Replacing interface residues in a nanobody against an ester cyclase

The target is an ester cyclase from the Terrabacteria group: MDAHRNKQNLQRLYDEVMNDHRVDAADELITPDRPDHDPNLPPEFTEGREGFKRLFEMFIEAFPDLSFRNEHMVAEGDLVAAHSLMRGTHRGAFMGIPPTGRSFSVYASDVCRFTDDGLISEHWGVFDMGSLMGQLGVSPPDRA

The starting nanobody, numbered sequentially along its chain, is: EVQLVESGGGLVQAGGSLRLSCVASGITETIGLRAWYRQPPGNERDWVATIFSALRFLADSVKGRFTVSRDNAKNTLYLQMNSLEPEDTATYYCWDKVLGIWGQGTLVTVSS

Structure prediction before any mutation:
């Protein structure tokens, strides 16, 4: 268990996948079966590495300039937590919603568990979807 | 193999209501990300509503008049359309993001 290496590997995910949009680099960083416990994501985006890739491809399609800046990153045991600023400009369809041309800036939280080999094996995360959509000029979502 | 089938369209007078259904076959019990679009005669296909997990988004032109909902046990997405106007006349299509497929559409005609 190497907290320094795990923090470096999470930073690599942000740099290569989330900021450079090299989604296939996730194959080197995330276990195939990684569960995701984000309460706001439907199952097709939470199951495994492929669920993660599918989610990010949807975001990159809608926000080609999507970026994340880590504000804080802390580690304890086999967990690493990051607090990040997430930004993008709405240039493509997002969840079927046509591009608005507006930009957003919201915070995101990611907590990742790591294997002994330094791969991400489990994820808890949230981001402020309500504020994101409001900044794009889309009415706040109705709850089911 | 997997299909989306819309139903519930028809002719209705202005001010009336219709409920559209979109049934999916051979898929999971949970509808995660699915949407309604409409194509008015001679025009482009326009976004109407989206379900994303527990969240519902509606186009401004229909907000307050339409609602979108689902029944996961039946693999069915609904569009409840109230206070219909002639401008709502269109073929309504169901779309599933993950499957990348469209239904064949159901025609709604709103007469004055």
């Amino acid at each position: 268990m190497d907290a320094h290496r795990n923090k470096q590997n999470l930073q690599r995910l942000y740099d290569e996948v989330m900021n450079d949009h090299r989604v296939d680099a996730a194959d080197e960083l995330i276990t195939p079966d990684r569960p995701d416990h984000d309460p706001n994501l439907p199952p097709e985006f939470t199951e495994g590495r492929e669920g993660f890739k599918r989610l990010f491809e949807m975001f990159i399609e809608a926000f080609p300039d999507l970026s994340f800046r880590n504000e804080h990153m802390v580690a304890e045991g086999d967990l690493v937590a990051a607090h990040s600023l997430m930004r993008g400009t709405h240039r493509g369809a997002f969840m079927g919603i046509p591009p608005t041309g507006r930009s957003f800036s919201v915070y995101a939280s990611d907590v990742c568990r790591f294997t002994d080999d330094g791969l991400i094996s489990e994820h808890w995360g949230v981001f402020d979807m309500g504020s994101l959509m409001g900044q794009l000029g889309v009415s706040p979502p109705d709850r089911a | 193999e997997v299909q989306l089938v819309e139903s519930g369209g028809g002719l209705v007078q202005a001010g009336g209501s219709l409920r559209l259904s979109c049934v999916a076959s051979g898929i999971t019990e949970t509808i995660g990300l699915r949407a309604w679009y409409r194509q008015p005669p001679g025009n482009e296909r326009d976004w109407v509503a989206t379900i994303f997990s527990a969240l519902r988004f509606l186009a401004d032109s229909v907000k307050g008049r339409f609602t979108v909902s689902r029944d996961n046990a039946k693999n069915t997405l609904y569009l409840q359309m109230n206070s219909l106007e002639p401008e709502d006349t269109a073929t309504y299509y169901c779309w599933d993001k993950v499957l990348g497929i469209w239904g064949q559409g159901t025609l709604v005609t709103v007469s004055s």

All structures here are computer models, and the binding outcomes are predictions drawn from them, not measurements.

Step 1. The first replacement is G32Y, in CDR1 of the starting template. The bottom line is poorer predicted binding. The binder's Gly32 only grazes target Pro42 and Glu44, whereas tyrosine rests against both and against Pro43. However, the neighboring Leu33 loses its backbone hydrogen bond to target Glu44, suggesting that the ring disturbs the loop's fit.

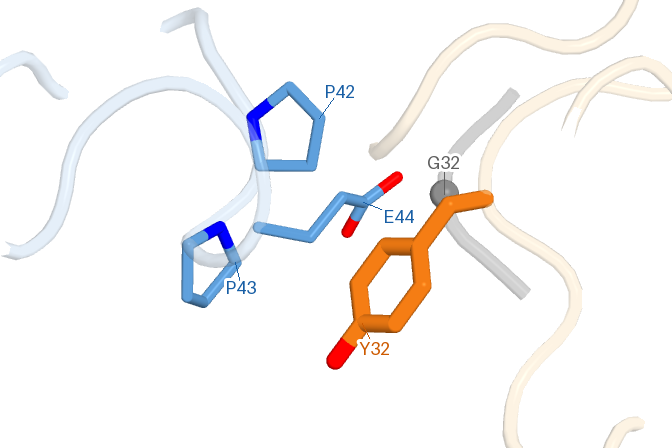
G32Y beside target Pro42, Pro43 and Glu44, with the old residue gray, the new one orange and the target's residues blue. In every panel, a dashed line is a polar contact in that particular model; the text follows the consensus of the predictions, so the two can differ.

Step 2. With L33D, L55E and F57H, the binder is predicted to bind far less tightly, and it finds no reliable placement. In the template, Leu33 touches target Phe45 and Met95, Leu55 touches Pro141, and Phe57 lies against Met95, Ile97, Met133 and Pro141. These nonpolar partners probably offer little to charged or polar side chains.

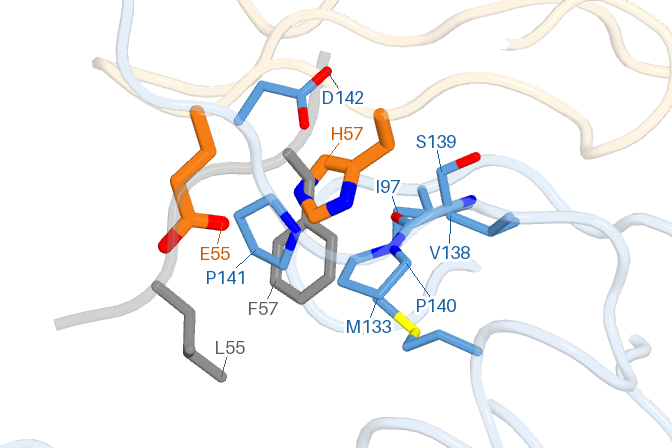
F57H and L55E near target Ile97, Met133 and Pro141.

Step 3. With A54G and L55S in CDR2, the binder roughly matches the template in predicted affinity. Position 54 has no lasting contact before or after, and serine gives up leucine's contact with target Pro141. That contact seems dispensable here, but the template stays unchanged.

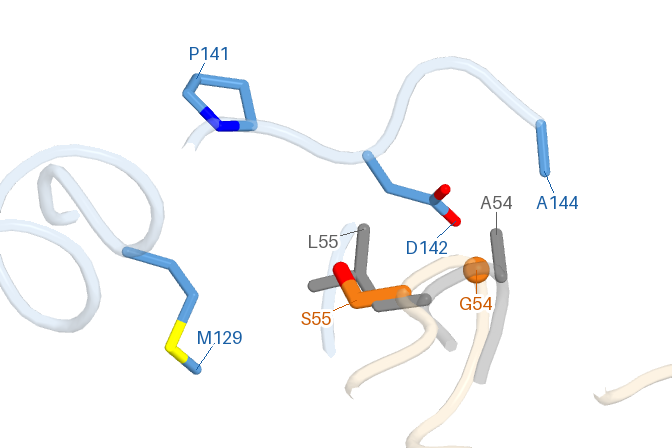
L55S and A54G near target Met129, Pro141, Asp142 and Ala144.

Step 4. Together, T50N, F57W and L58N leave the binder with weaker predicted binding. Asn50 keeps threonine's hydrogen bond to the backbone of target Met95 but not its packing there. Trp57 adds target Val138, while position 58 remains peripheral. The binder's Leu33 also loses its hydrogen bond to target Glu44, so the losses may outweigh the larger ring's reach.

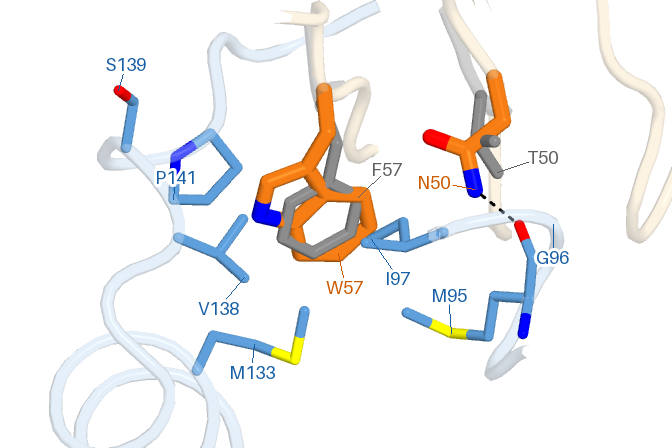
F57W and T50N near target Met95, Ile97, Met133 and Val138.

Step 5. For L33R with S53D, the bottom line is much poorer predicted binding, with no dependable model of the complex. Both put a charge where the template meets nonpolar target residues: Phe45 and Met95 for Leu33, and Pro42 for Ser53. Shedding water from those charges is probably costly.

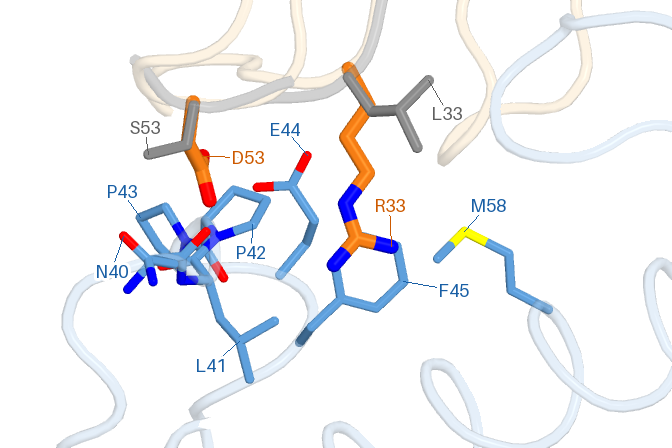
L33R and S53D, laid onto the template's pose, near target Pro42, Glu44 and Phe45.

Step 6. With F52T, A54I and L55I, the binder is expected to bind far less tightly, and its position becomes uncertain. The template's Phe52 spans target Pro42, Phe45, Met58, Met95 and Met129. Threonine is probably too small to fill that space, though the accompanying isoleucines may share the blame.

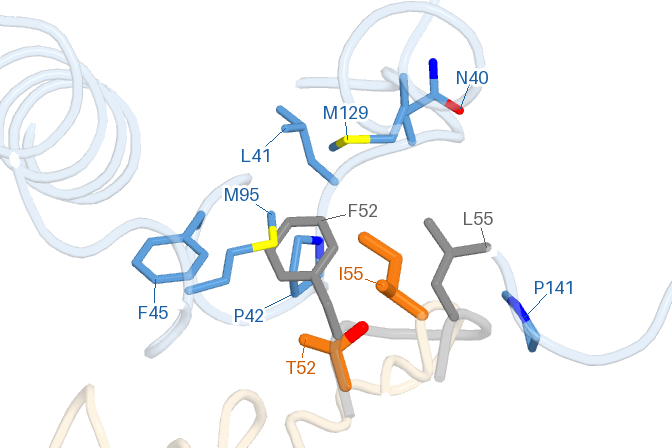
F52T and L55I near target Pro42, Phe45, Met95, Met129 and Pro141.

Step 7. With F57Y in place, the binder outperforms the template in predicted affinity. Tyrosine keeps the ring's contacts with target Met95, Ile97, Met133 and Pro141 and extends to Val138. No hydrogen bond appears for its hydroxyl, so fuller coverage of this hydrophobic patch is the likelier explanation. This variant becomes the template.

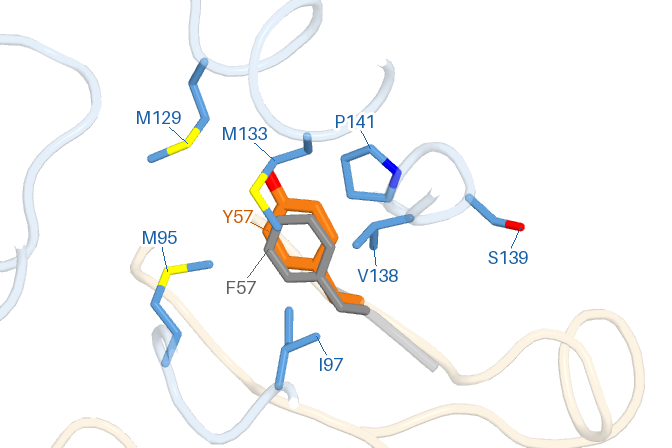
F57Y among target Met95, Ile97, Met133, Val138 and Pro141.

Step 8. Combining L55F and Y57L leaves the binder with far weaker predicted binding. Phe55 adds contacts with target Asn40 and Met129, but Leu57 falls short of Val138, and the binder's Ala54 loses a backbone hydrogen bond to target Ala144. Staying hydrophobic appears insufficient when bulk moves from one position to another.

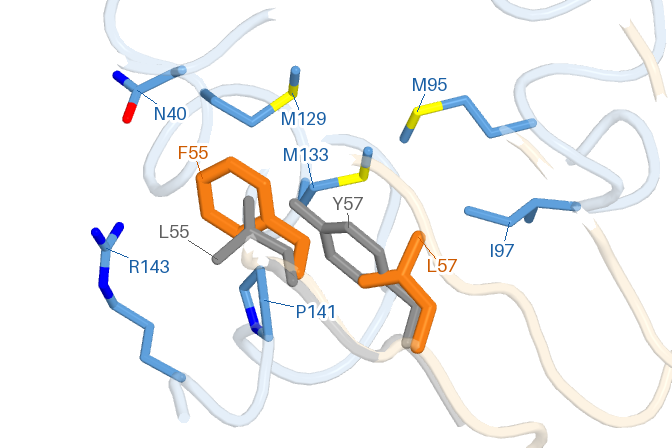
Y57L and L55F near target Asn40, Met95, Met129, Met133 and Pro141.

Step 9. For L33R, L55E and R56V, the bottom line is much poorer predicted binding. Arg33 forms a salt bridge with target Glu44, but the backbone hydrogen bonds from binder positions 32 and 33 to that residue disappear. Glu55 loses leucine's contact with target Arg143, while Val56 preserves arginine's contacts. The salt bridge does not seem to repay these losses.

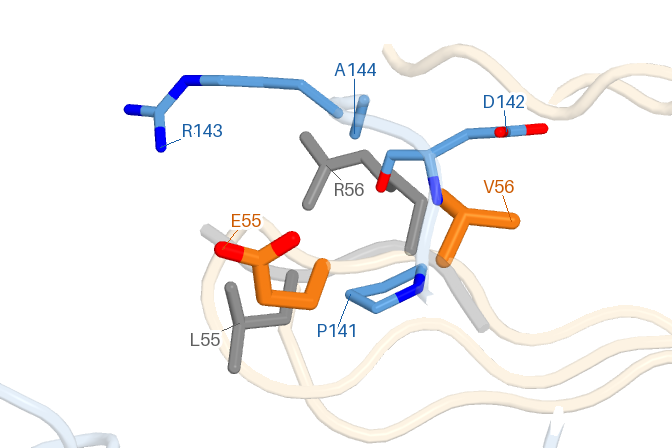
R56V and L55E along target Pro141, Asp142, Arg143 and Ala144.

Step 10. With L33I and A54P, the binder is predicted to bind less tightly. Ile33 adds contacts with target Phe45 and Met58, and position 54 keeps its backbone hydrogen bond to target Ala144. The binder's Lys63 loses a salt bridge to target Asp142, but the contacts do not clearly explain the decline.

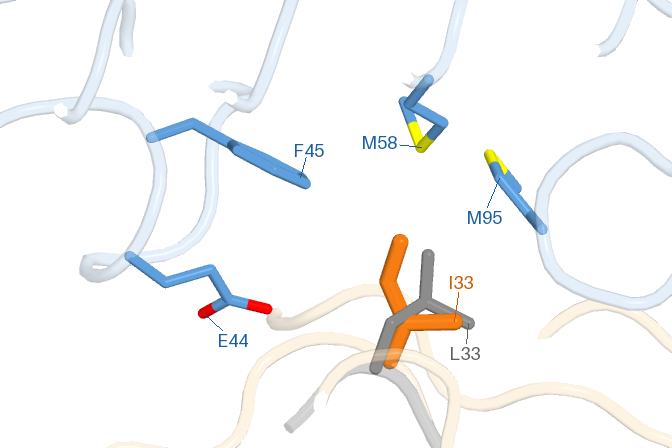
L33I beside target Glu44, Phe45, Met58 and Met95.

Step 11. With K97H and V98M in CDR3, the binder outperforms the template in modeled binding. Position 97 trades a salt bridge with target Glu61 for a hydrogen bond to Glu44 and packing against Phe45. The longer Met98 settles against target Glu44 and Arg54, which valine only brushes. Either replacement may supply the gain, and both enter the template.

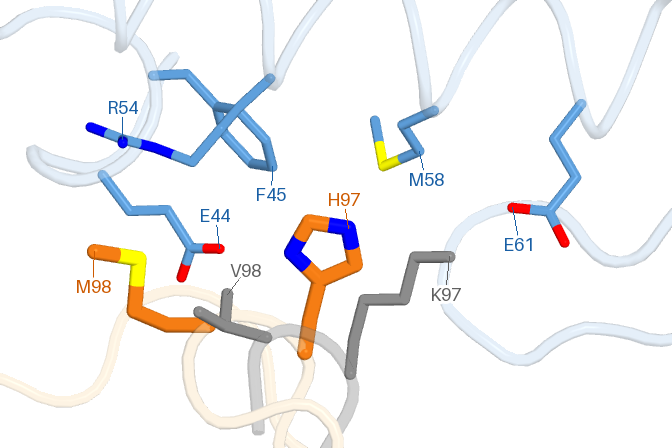
K97H and V98M near target Glu44, Phe45, Arg54 and Glu61.

Step 12. Together, G32I and L33W leave the binder with much weaker predicted binding and no convincing docked arrangement. Leu33 already fits against target Phe45 and Met95, so enlarging both it and the adjacent glycine probably overcrowds CDR1.

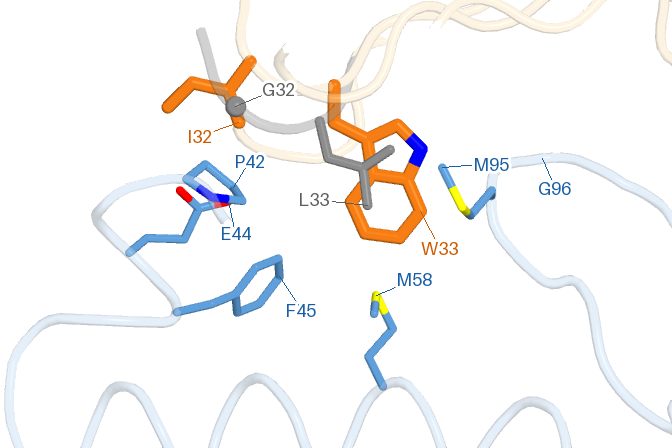
L33W and G32I near target Pro42, Glu44, Phe45 and Met95.

Step 13. The bottom line on Y57K is much poorer predicted binding, and the model cannot place the binder with confidence. This lone replacement swaps the ring covering target Met95, Ile97, Met133, Val138 and Pro141 for a flexible, charged chain. It presumably both loses packing and brings a charge to a hydrophobic surface.

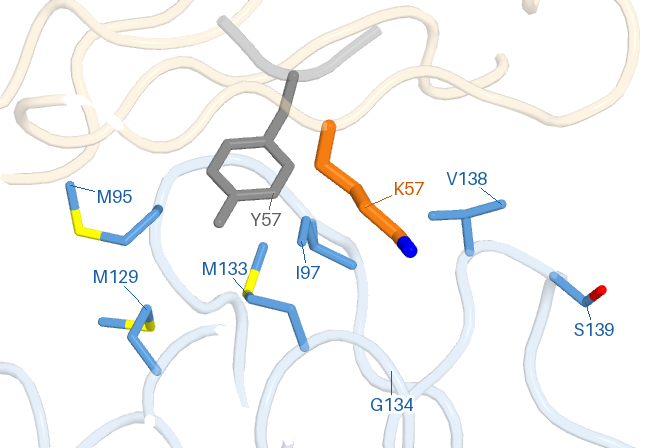
Y57K near target Met95, Ile97, Met133 and Val138.

Step 14. With G32Y, S53V and R56Q, the binder is expected to bind far less tightly. Tyr32 meets target Pro42 and Pro43, Val53 keeps serine's contact with Pro42, and Gln56 retains the backbone hydrogen bond to Asp142. However, the binder's Leu33 and Phe52 both lose target Phe45, suggesting a shift in the hydrophobic center of the interface.

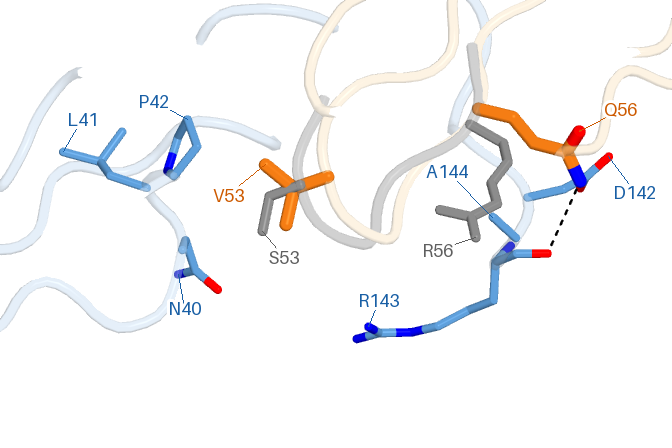
R56Q and S53V near target Leu41, Pro42 and Asp142.

Step 15. With G32Y and L55Q in place, the binder falls far below the template in predicted affinity. Tyr32 again meets target Pro42 and Pro43, while Gln55 leaves Pro141. The binder's Ser53 loses target Pro42, and its Arg56 loses the backbone hydrogen bond to Asp142, so CDR2 seems to loosen.

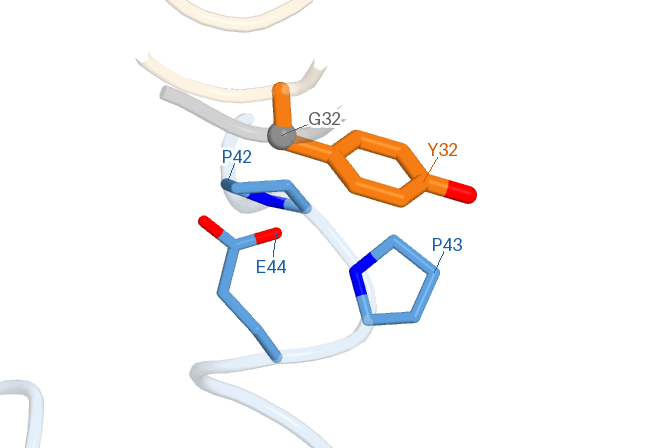
G32Y beside target Pro42, Pro43 and Glu44.

Step 16. Pairing G32Y with R56Q leaves predicted binding about the same, and the template stands. Gln56 adds packing on target Asp142 and Ala144 and a hydrogen bond to the backbone of Arg143, perhaps offsetting a cost from Tyr32. This variant differs from step 14 only by keeping Ser53, which implicates S53V in that decline. Valine's branching close to the backbone may fit poorly there.

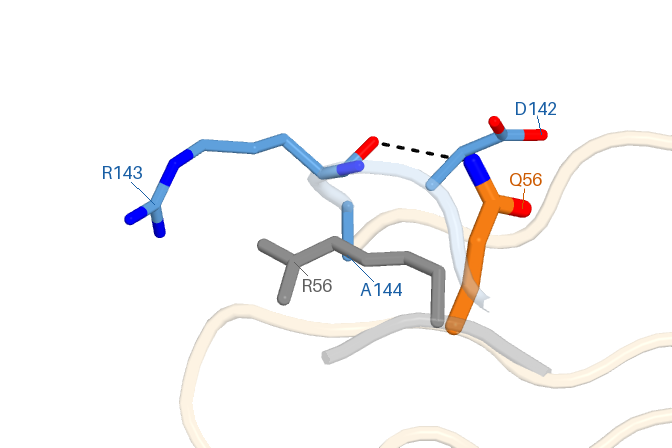
R56Q beside target Asp142, Arg143 and Ala144.

Step 17. For S53M, R56I and H97F, the bottom line is improved predicted binding. The slender Met53 reaches beyond target Pro42 to Asn40 and Leu41. Ile56 keeps the backbone hydrogen bond to target Asp142 and lies against Asp142 and Ala144. Position 97 leaves target Glu44 and Phe45 for Met95. Broader nonpolar contact plausibly helps, though no single replacement can take the credit, and all three are kept.

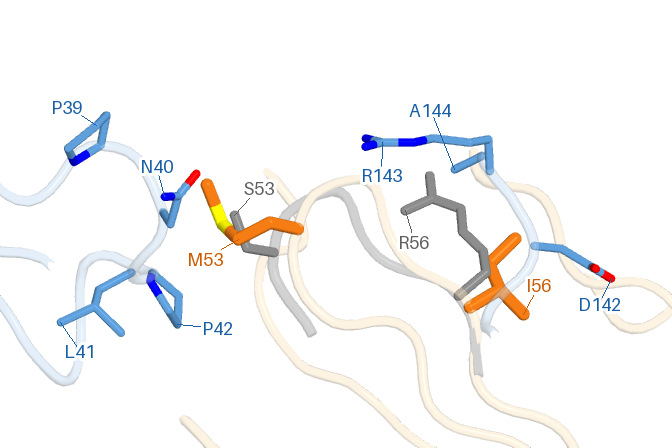
S53M and R56I near target Asn40, Leu41, Pro42, Asp142 and Ala144.

This last template is the best design overall, with a confidently modeled interface and far better predicted binding than the start. It carries S53M, R56I, F57Y, K97F and V98M: EVQLVESGGGLVQAGGSLRLSCVASGITETIGLRAWYRQPPGNERDWVATIFMALIYLADSVKGRFTVSRDNAKNTLYLQMNSLEPEDTATYYCWDFMLGIWGQGTLVTVSS

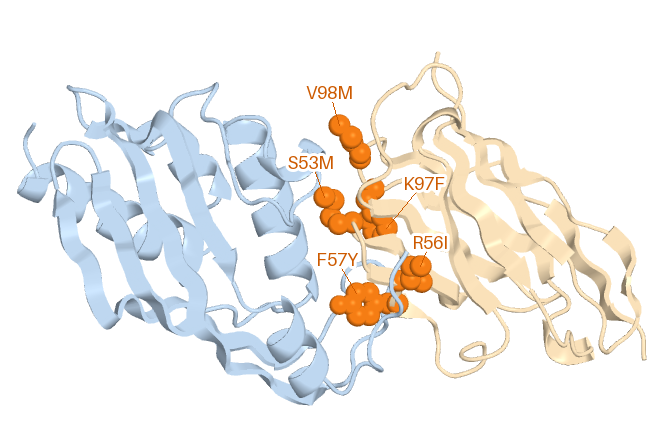
The final complex, with the target pale blue, the binder pale orange and the side chains that differ from the start as orange spheres.

Against this target, the predictions favor a well-fitted hydrophobic center. Binder position 57 does best with tyrosine over target Met95, Ile97, Met133, Val138 and Pro141. The binder's Phe52 and Leu33 join it around target Met95, while framework Trp47 covers target Gly96 to Pro98 and Thr50 hydrogen bonds to the backbone of Met95.

Around that center, the favored combination has Met53 reaching the target's Asn40 to Pro42 loop, Phe97 on target Met95, and Met98 on target Glu44. Binder positions 54 and 56 hold target Ala144 and Asp142 through backbone hydrogen bonds, which may explain why 56 accepts both polar and nonpolar side chains.

The predictions argue against lysine at binder position 57 and valine at 53. They also suggest, mostly from combined replacements, avoiding charge at 33 and 55, added bulk at 32 and 33, and loss of the ring at 52 or 57. Extra contacts alone are a poor guide, since several variants gain them and still lose predicted affinity.